A short, exposed helix poses an awkward chemical problem: its nonpolar side chains offer a surface to bury, but a binder that covers them must also accommodate the charges and polar groups around them. On the target here, a flavin reductase like domain-containing protein, such a helix carries phenylalanine, leucine and alanine beside a glutamate, with strands and loops nearby. Every statement about binding below came from calculation, as did every structure, and nothing was measured.

Target sequence: MHFTKARIAALEKHTRTHFINSLSGFKSANLIGTQDSQGNTNLSIVSSVIHLGAHPPLIGMIMRPHSVPRHTFENILATGVYTINHVNSAIYQQAHQTSARYDKNESEFAATGLTPEYLNEFSAPFVQQSRLKYAVKYIEHQHLAVNGTELVIGEIMDVYLDEAALQSDGFLDLQAIDTVAISGLDSYHSTNKLMRLPYAKK

Starting minibinder, 74 residues: GLPKNAEEFEEFLEKYEEKYPDNKEIQALAKVFLRSPKKYGDDKEVPSYVERFEYLAELALKRAASGESSSSDQ

Predicted structure:
């Protein structure tokens, strides 16, 4: 089949949304843990976490336009800290439920049954049930004028992981800890590793 | 102009508190930001704190205008 730009624009809104969101492929599934200055916790699933650099260790993610209330982004700006928590096969349904609209005073942790966990005096909550999670310090955000989204950039501080994931060369085997991937807005997938390949050379 | 150091940032926040004395969200934001830069920041970080605060303050003002304008929190 072939979809031109004109054909895509002519799709019904719901159909176009699913079509376009599927095109980016299999994406990471991460829960972003934050709290406000009063200690009210927030938890939000995102599928836009991207690697930016290894040294310094930098991670990015896209936050949606602020015309829709965004408790996560507001908490990050107010506190300067957040957590990123891998979603695994045991918790993907609860993680998905965090995408529902909750009141500012309602915690997604309580609403989904996921447990906030505070580690090493870091002031943002981790997800206890997550087997790979890390503390992030806010560095900056960049406004993307083309669609009004925000690219949030953070520095990775502390990492907590299930030992089963760690290989002798430092590689983290996400399949060993059942980390899932997302396709589109709502399709969750386990993974089967094909192979780790040697460094590409001519 | 915009604040260049921690002292100017404090004055910037105090002006927001004075301009919006009845906006509880802005009052709370200003208090949080007043504590943060003094403890751990240097002057190079002040532009980041200004940007973060202005973003949040604008949202607080939009909420006051579109929701319960001039309404008090309980």
């Amino acid at each position: 089949m072939h979809f031109t730009k004109a054909r895509i624009a002519a799709l019904e809104k719901h159909t176009r949304t699913h079509f376009i969101n599927s095109l980016s492929g299999f994406k990471s599934a991460n829960l972003i843990g934050t709290q406000d200055s009063q200690g009210n916790t927030n938890l939000s699933i995102v599928s836009s976490v991207i690697h930016l650099g290894a040294h310094p260790p930098l991670i990015g993610m896209i936050m949606r336009p602020h015309s829709v209330p965004r408790h996560t982004f507001e908490n990050i700006l107010a506190t300067g800290v957040y957590t990123i928590n891998h979603v695994n096969s045991a918790i993907y349904q609860q993680a998905h439920q965090t995408s529902a609209r909750y009141d500012k005073n309602e915690s997604e942790f309580a609403a989904t049954g996921l447990t906030p966990e505070y580690l090493n005096e870091f002031s943002a909550p981790f997800v206890q049930q997550s087997r790979l999670k890390y503390a992030v310090k806010y560095i900056e955000h960049q406004h993307l004028a083309v669609n009004g989204t925000e690219l949030v950039i953070g520095e990775i501080m502390d990492v907590y992981l299930d030992e089963a994931a760690l290989q002798s060369d430092g590689f983290l085997d996400l399949q060993a800890i059942d980390t899932v991937a997302i396709s589109g807005l709502d399709s969750y997938h386990s993974t089967n590793k094909l192979m780790r390949l040697p460094y590409a050379k001519k | 102009g915009l604040p260049k150091n921690a002292e100017e940032f404090e004055e910037f926040l105090e002006k927001y508190e004075e301009k919006y004395p009845d906006n509880k969200e802005i009052q709370a934001l200003a208090k949080v930001f007043l504590r943060s830069p003094k403890k751990y920041g240097d002057d190079k970080e002040v532009p980041s704190y200004v940007e973060r605060f202005e973003y949040l303050a604008e949202l607080a003002l939009k909420r006051a205008a579109s929701g319960e304008s001039s309404s008090s929190d309980q």

At the start, binder helix 3 laid Y55, L56 and L59 across target F73, E74, L77 and A78. Binder R52 hydrogen-bonded to the backbone of target L77, and binder R63 formed a salt bridge with target E74. From helix 2, binder V32 and F33 reached target S37 and A78, respectively. All edits were made to the binder.

## Variant 1: A28R and Y55E

Together, A28R and Y55E were predicted to diminish binding. Binder A28, in helix 2, had lacked a steady partner, whereas Y55 had rested against target F73 and L77. The variant could not be placed reliably. A carboxylate probably suited that nonpolar patch poorly, though the arginine may also have contributed. The start remained the running best.

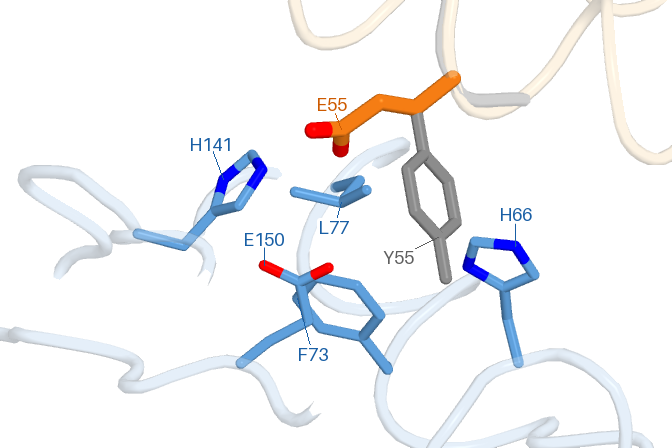
Y55E is overlaid on the earlier pose near target F73 and L77, with the old side chain gray, the new one orange and target residues blue. In every panel, a dashed line is a polar contact in that particular model; a bond that most other predictions lack is treated as absent in the text.

## Variant 2: V32A and L56F

The pairing of V32A with L56F was computed to be unfavorable and was dropped. Binder V32 had touched target S37, and binder L56 had covered target E74, L77 and A78. No dependable arrangement emerged, so lost contact at alanine and crowding by phenylalanine both remained possible causes.

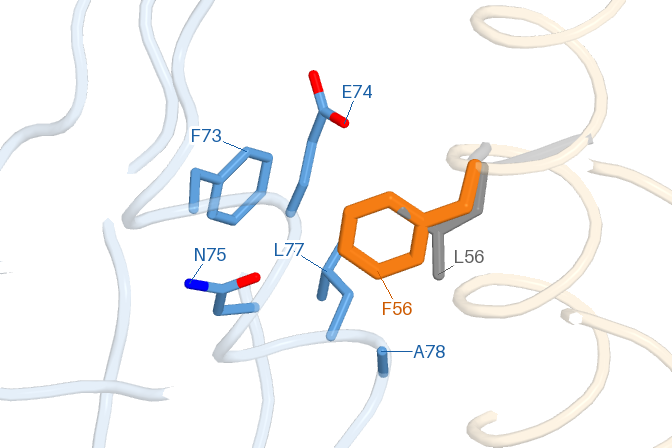
L56F is superimposed on the earlier pose beside target E74, L77 and A78.

## Variant 3: D73S

With D73S, predicted binding was essentially unchanged. Neither aspartate nor serine made lasting contact with the target from this position in the binder's tail, and the edit was not kept.

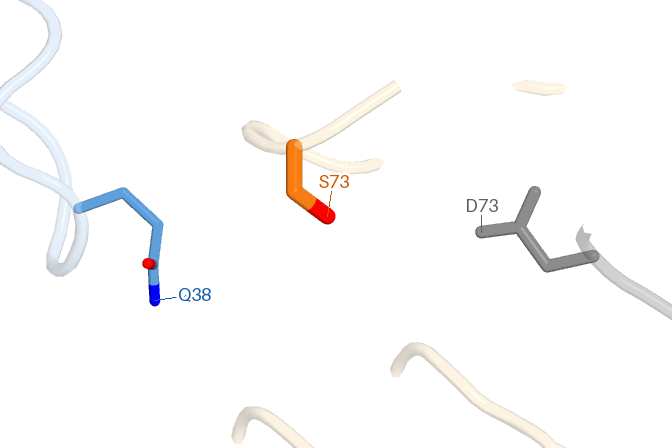
D73S appears with target Q38, the old binder laid onto the new pose.

## Variant 4: L56V and L59H

L56V and L59H, both in helix 3, were predicted to improve binding, giving a new running best. Of the leucine's three target partners, valine retained only E74, which binder position 59 also continued to touch. The binder shifted, bringing its A28 and L29 against target S37 and moving its E25 from target E74 toward target K104. The shorter valine may have allowed a better seating of both helices.

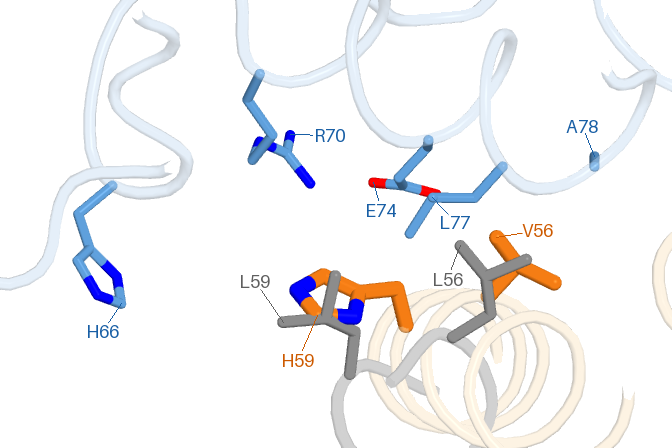
L56V and L59H are shown with target E74, L77 and A78.

## Variant 5: A28S and K38R

Adding A28S and K38R in helix 2 was expected to enhance affinity, and both were carried forward. Serine preserved alanine's contact with target S37 and added a hydrogen bond to it. Binder K38 had sat near the likewise positive target K137, whereas arginine had no steady partner. Either the new bond or the relief of repulsion could have helped.

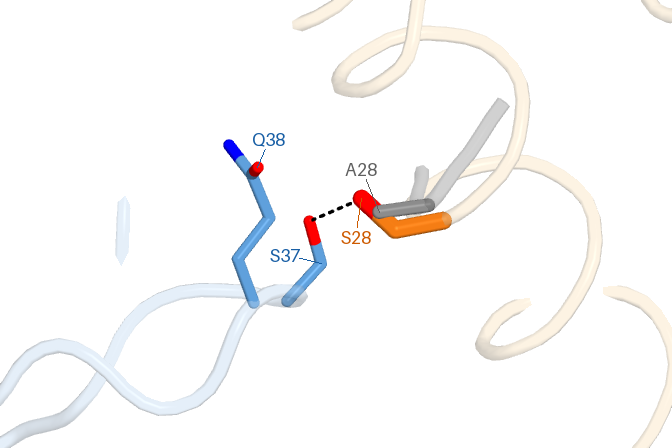
A28S is shown beside target S37 and Q38.

## Variant 6: Y55I

Y55I alone was predicted to impair binding and was discarded. The tyrosine had spanned target F73, E74 and L77, but isoleucine reached only L77. The binder moved, and its H59 gained a hydrogen bond to target E74, apparently too little compensation. As with Y55E, the result suggested that this patch favored a broad aromatic ring.

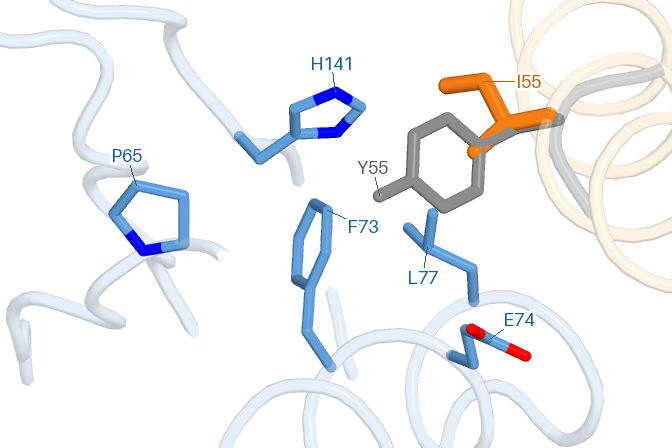
Y55I is drawn with target F73, E74 and L77.

## Variant 7: F33M and H59L

Predicted binding was improved by F33M with H59L, and this variant became the running best. Methionine met target A78 as phenylalanine had, and the restored leucine still lay against target E74. Binder L29 now touched target A78 and made a backbone hydrogen bond to target S37. Flexible methionine may have eased the fit, or leucine may have better matched the glutamate's nonpolar stem.

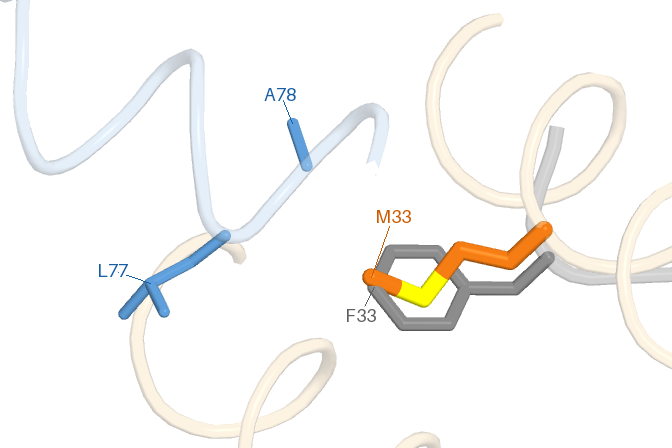
F33M appears next to target L77 and A78.

## Variant 8: L29Q and L59A

L29Q with L59A was expected to reduce affinity, so neither was retained. Glutamine kept the contacts of binder L29 and added a hydrogen bond to the backbone of target A78. Alanine, however, only grazed target E74, while binder M33 lost target A78 and binder V56 lost target E74. The added polar contact seemingly did not repay the thinner packing.

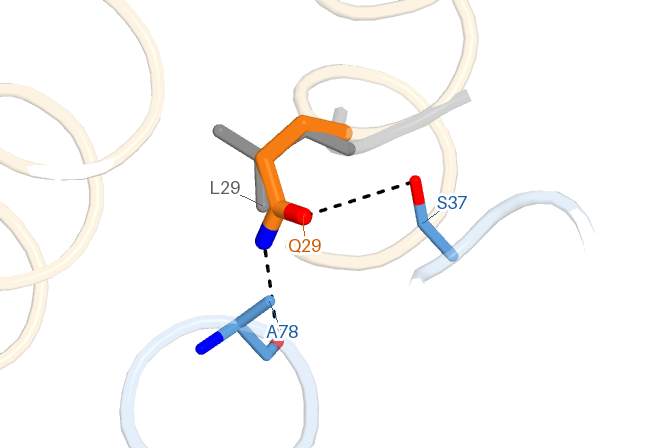
L29Q is shown with target S37 and A78.

## Variant 9: E25W and V32Q

The helix 2 edits E25W and V32Q were computed to be strongly unfavorable and were rejected. Binder E25, although near the negative target E74, had formed a salt bridge with target K104. Binder V32 had nestled against target S37 and T79. Losing either interaction might have mattered, but no trustworthy complex was obtained to distinguish them.

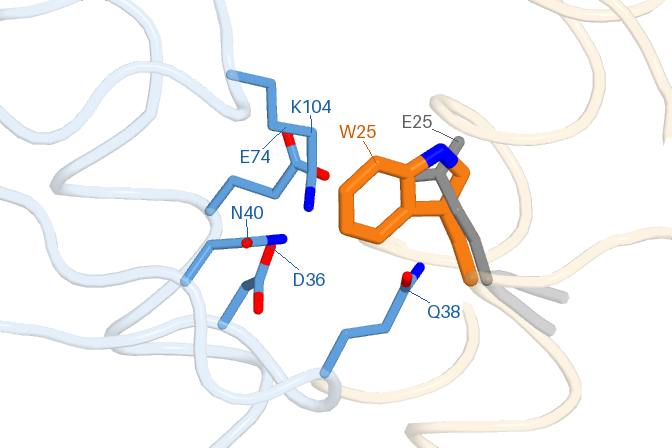
E25W is overlaid on the earlier pose near target Q38, E74 and K104.

## Variant 10: V56L

The reversal V56L was predicted to diminish binding, and valine stayed. Both side chains contacted target E74, L77 and A78, but with leucine the binder shifted, losing the salt bridge from its E25 and the backbone hydrogen bond from its L29. This single edit supported the inference that a compact residue here let the surrounding interface settle.

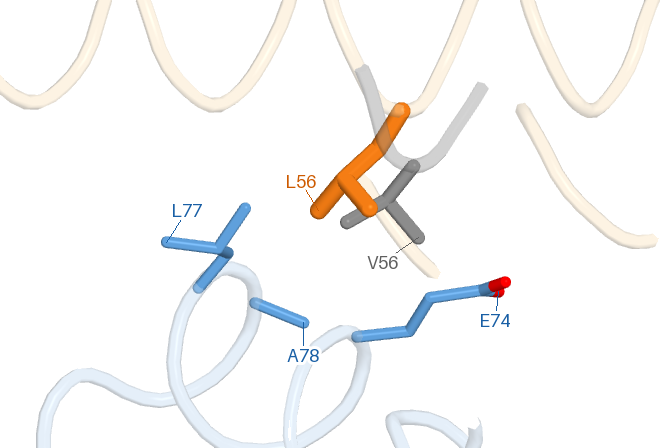
V56L is drawn against target E74, L77 and A78.

## Variant 11: S28A

S28A left predicted binding about the same, and the running best kept its serine. Alanine touched target S37 and Q38, but the hydrogen bonds from binder positions 28 and 29 to target S37 disappeared. Those bonds therefore seemed to be worth little, as is common where water can substitute.

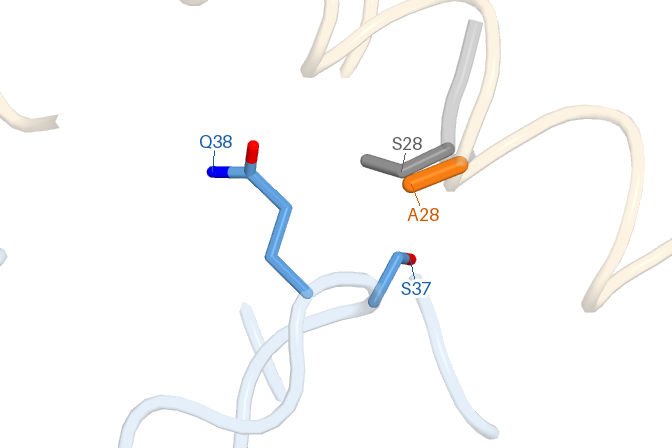
S28A appears beside target S37 and Q38.

## Variant 12: L29V and S71V

Predicted binding was reduced by L29V with S71V, and the pair was set aside. Binder V29 preserved leucine's interactions and added packing against target S37, while position 71, in the binder's tail, remained without a stable partner. The salt bridge from binder E25 to target K104 vanished, a possible cause where the local contacts offered none.

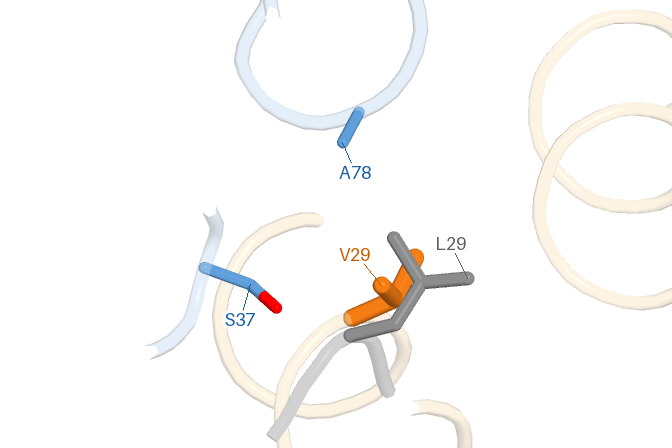
L29V is shown near target S37 and A78.

## Variant 13: E25Q and S48V

E25Q and S48V were predicted to impair binding severely and were not adopted. Glutamine kept roughly the shape of binder E25 but lacked the charge that had paired with target K104. Binder S48, in helix 3, had only brushed target Y138. With no credible placement of the variant, lost charge could not be separated from added bulk.

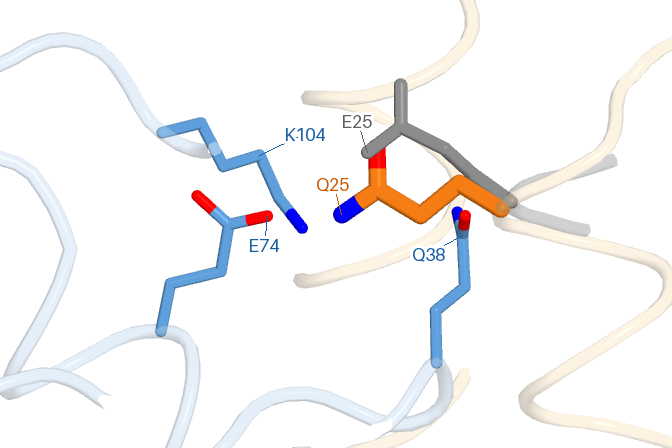
E25Q is superimposed on the earlier pose with target Q38, E74 and K104.

## Variant 14: P37L

P37L was predicted to boost binding greatly and gave the new running best. Neither proline nor leucine steadily touched the target, but the binder repositioned. Its S36 and K39 gained hydrogen bonds to the backbones of target T79 and E121, respectively, and its Y40 met target V81. Meanwhile, binder E25 lost its salt bridge and binder L29 its backbone hydrogen bond. Proline restricts the backbone and lacks an amide hydrogen, so replacing it may have let this end of helix 2 adopt a more complementary shape.

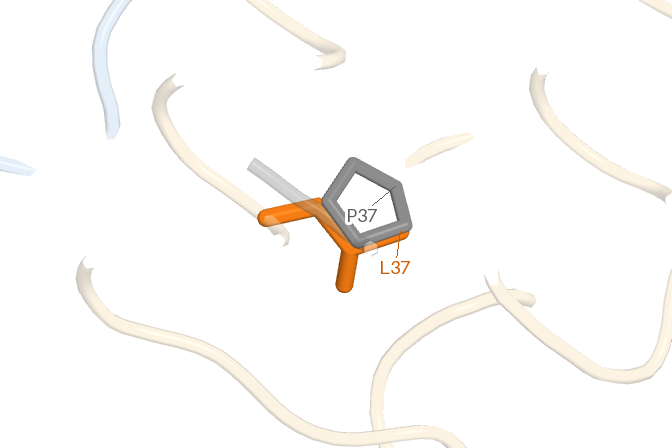
P37L is shown with no target residue close enough to be drawn.

## Variant 15: R52E and D73E

Combining R52E with D73E was expected to reduce affinity sharply, and the running best stood. Binder R52 had bonded to the backbone of target L77 and lain along target L77 and Y138. Glutamate cannot donate that hydrogen bond, and the variant found no reliable position. Since binder position 73 had lacked contacts and tolerated serine, R52E was the likelier cause.

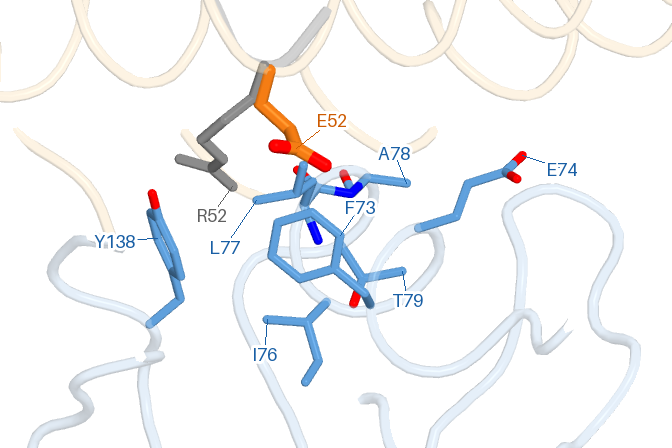
R52E is overlaid on the earlier pose near target L77 and Y138.

## Variant 16: E25L and S48W

E25L together with S48W was computed to be highly unfavorable and was dropped. No convincing complex was modelled. Binder E25 had by now no salt bridge, only proximity to target E74, so its contacts did not explain the loss. Tryptophan may have been too large where binder S48 had skimmed target Y138, but neither position was ever edited alone.

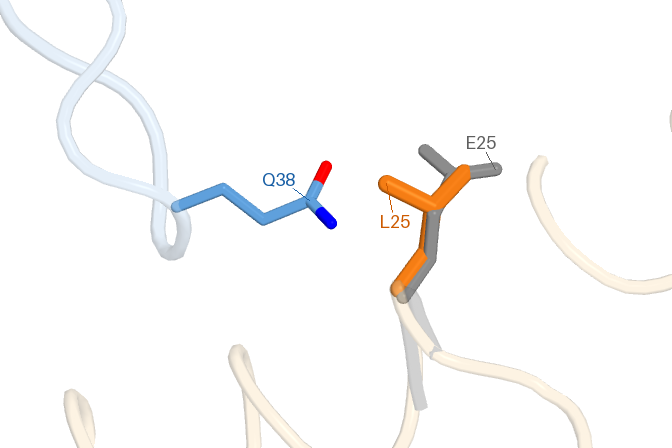
E25L is laid onto the earlier pose beside target Q38.

## Variant 17: L29I and Y40F

With L29I and Y40F, predicted binding was reduced, and neither edit was kept. Binder Y40 had contacted target V81, F122 and S123, hydrogen-bonding to both the side chain and backbone of S123. Phenylalanine lay against target V81 and K137 and retained a backbone bond to the latter, but lost the bonds to target S123. Isoleucine gave up target A78 and scarcely reached target S37. The binder also shifted, breaking the hydrogen bonds of its S36 and K39. The missing hydroxyl was a plausible cause, although L29I may have shared responsibility.

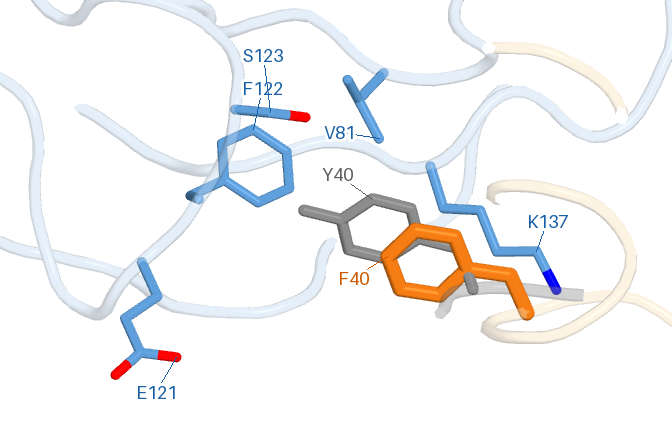
Y40F is drawn with target V81, F122, S123 and K137.

## The resulting design

The overall best was variant 14, predicted to bind far better than the start. It carried A28S, F33M, P37L, K38R and L56V, with position 59 returned to leucine.

Final sequence: GLPKNAEEFEEFLEKYEEKYPDNKEIQSLAKVMLRSLRKYGDDKEVPSYVERFEYVAELALKRAASGESSSSDQ

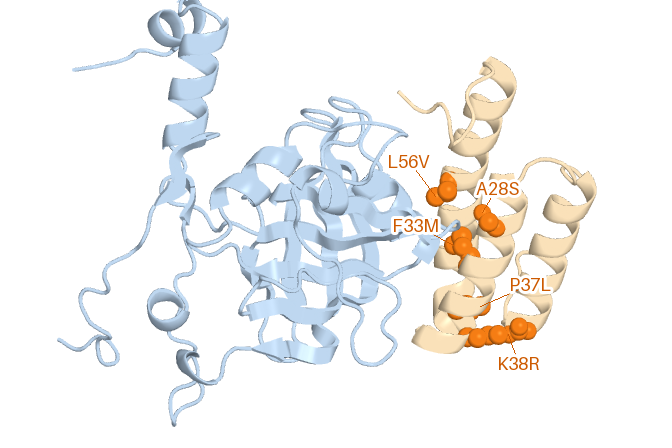
The whole final complex shows the target in pale blue and the binder in pale orange, with side chains that differ from the start as orange spheres.

The predictions favored a binder whose helix 3 covered the target's nonpolar patch with aromatic Y55 and compact V56, the two packing preferences supported by single edits. Around them, binder R52 donated a hydrogen bond to the target backbone, binder L59 and R63 met target E74 through packing and charge, and binder E45 paired with target K137. In helix 2, the favored design placed nonpolar L29, V32 and M33 against the target and had leucine in place of proline at position 37, with S36, K39 and Y40 supplying hydrogen bonds beyond the central patch.

The predictions argued against shrinking binder Y55, enlarging V56 or keeping P37. Less directly, because the edits came in pairs, they discouraged reversing the charge of binder R52, removing the hydroxyl of Y40, altering L29 or V32, and replacing E25 while enlarging S48. Binder position 28 accepted either alanine or serine, and the tail edits offered no predicted gain.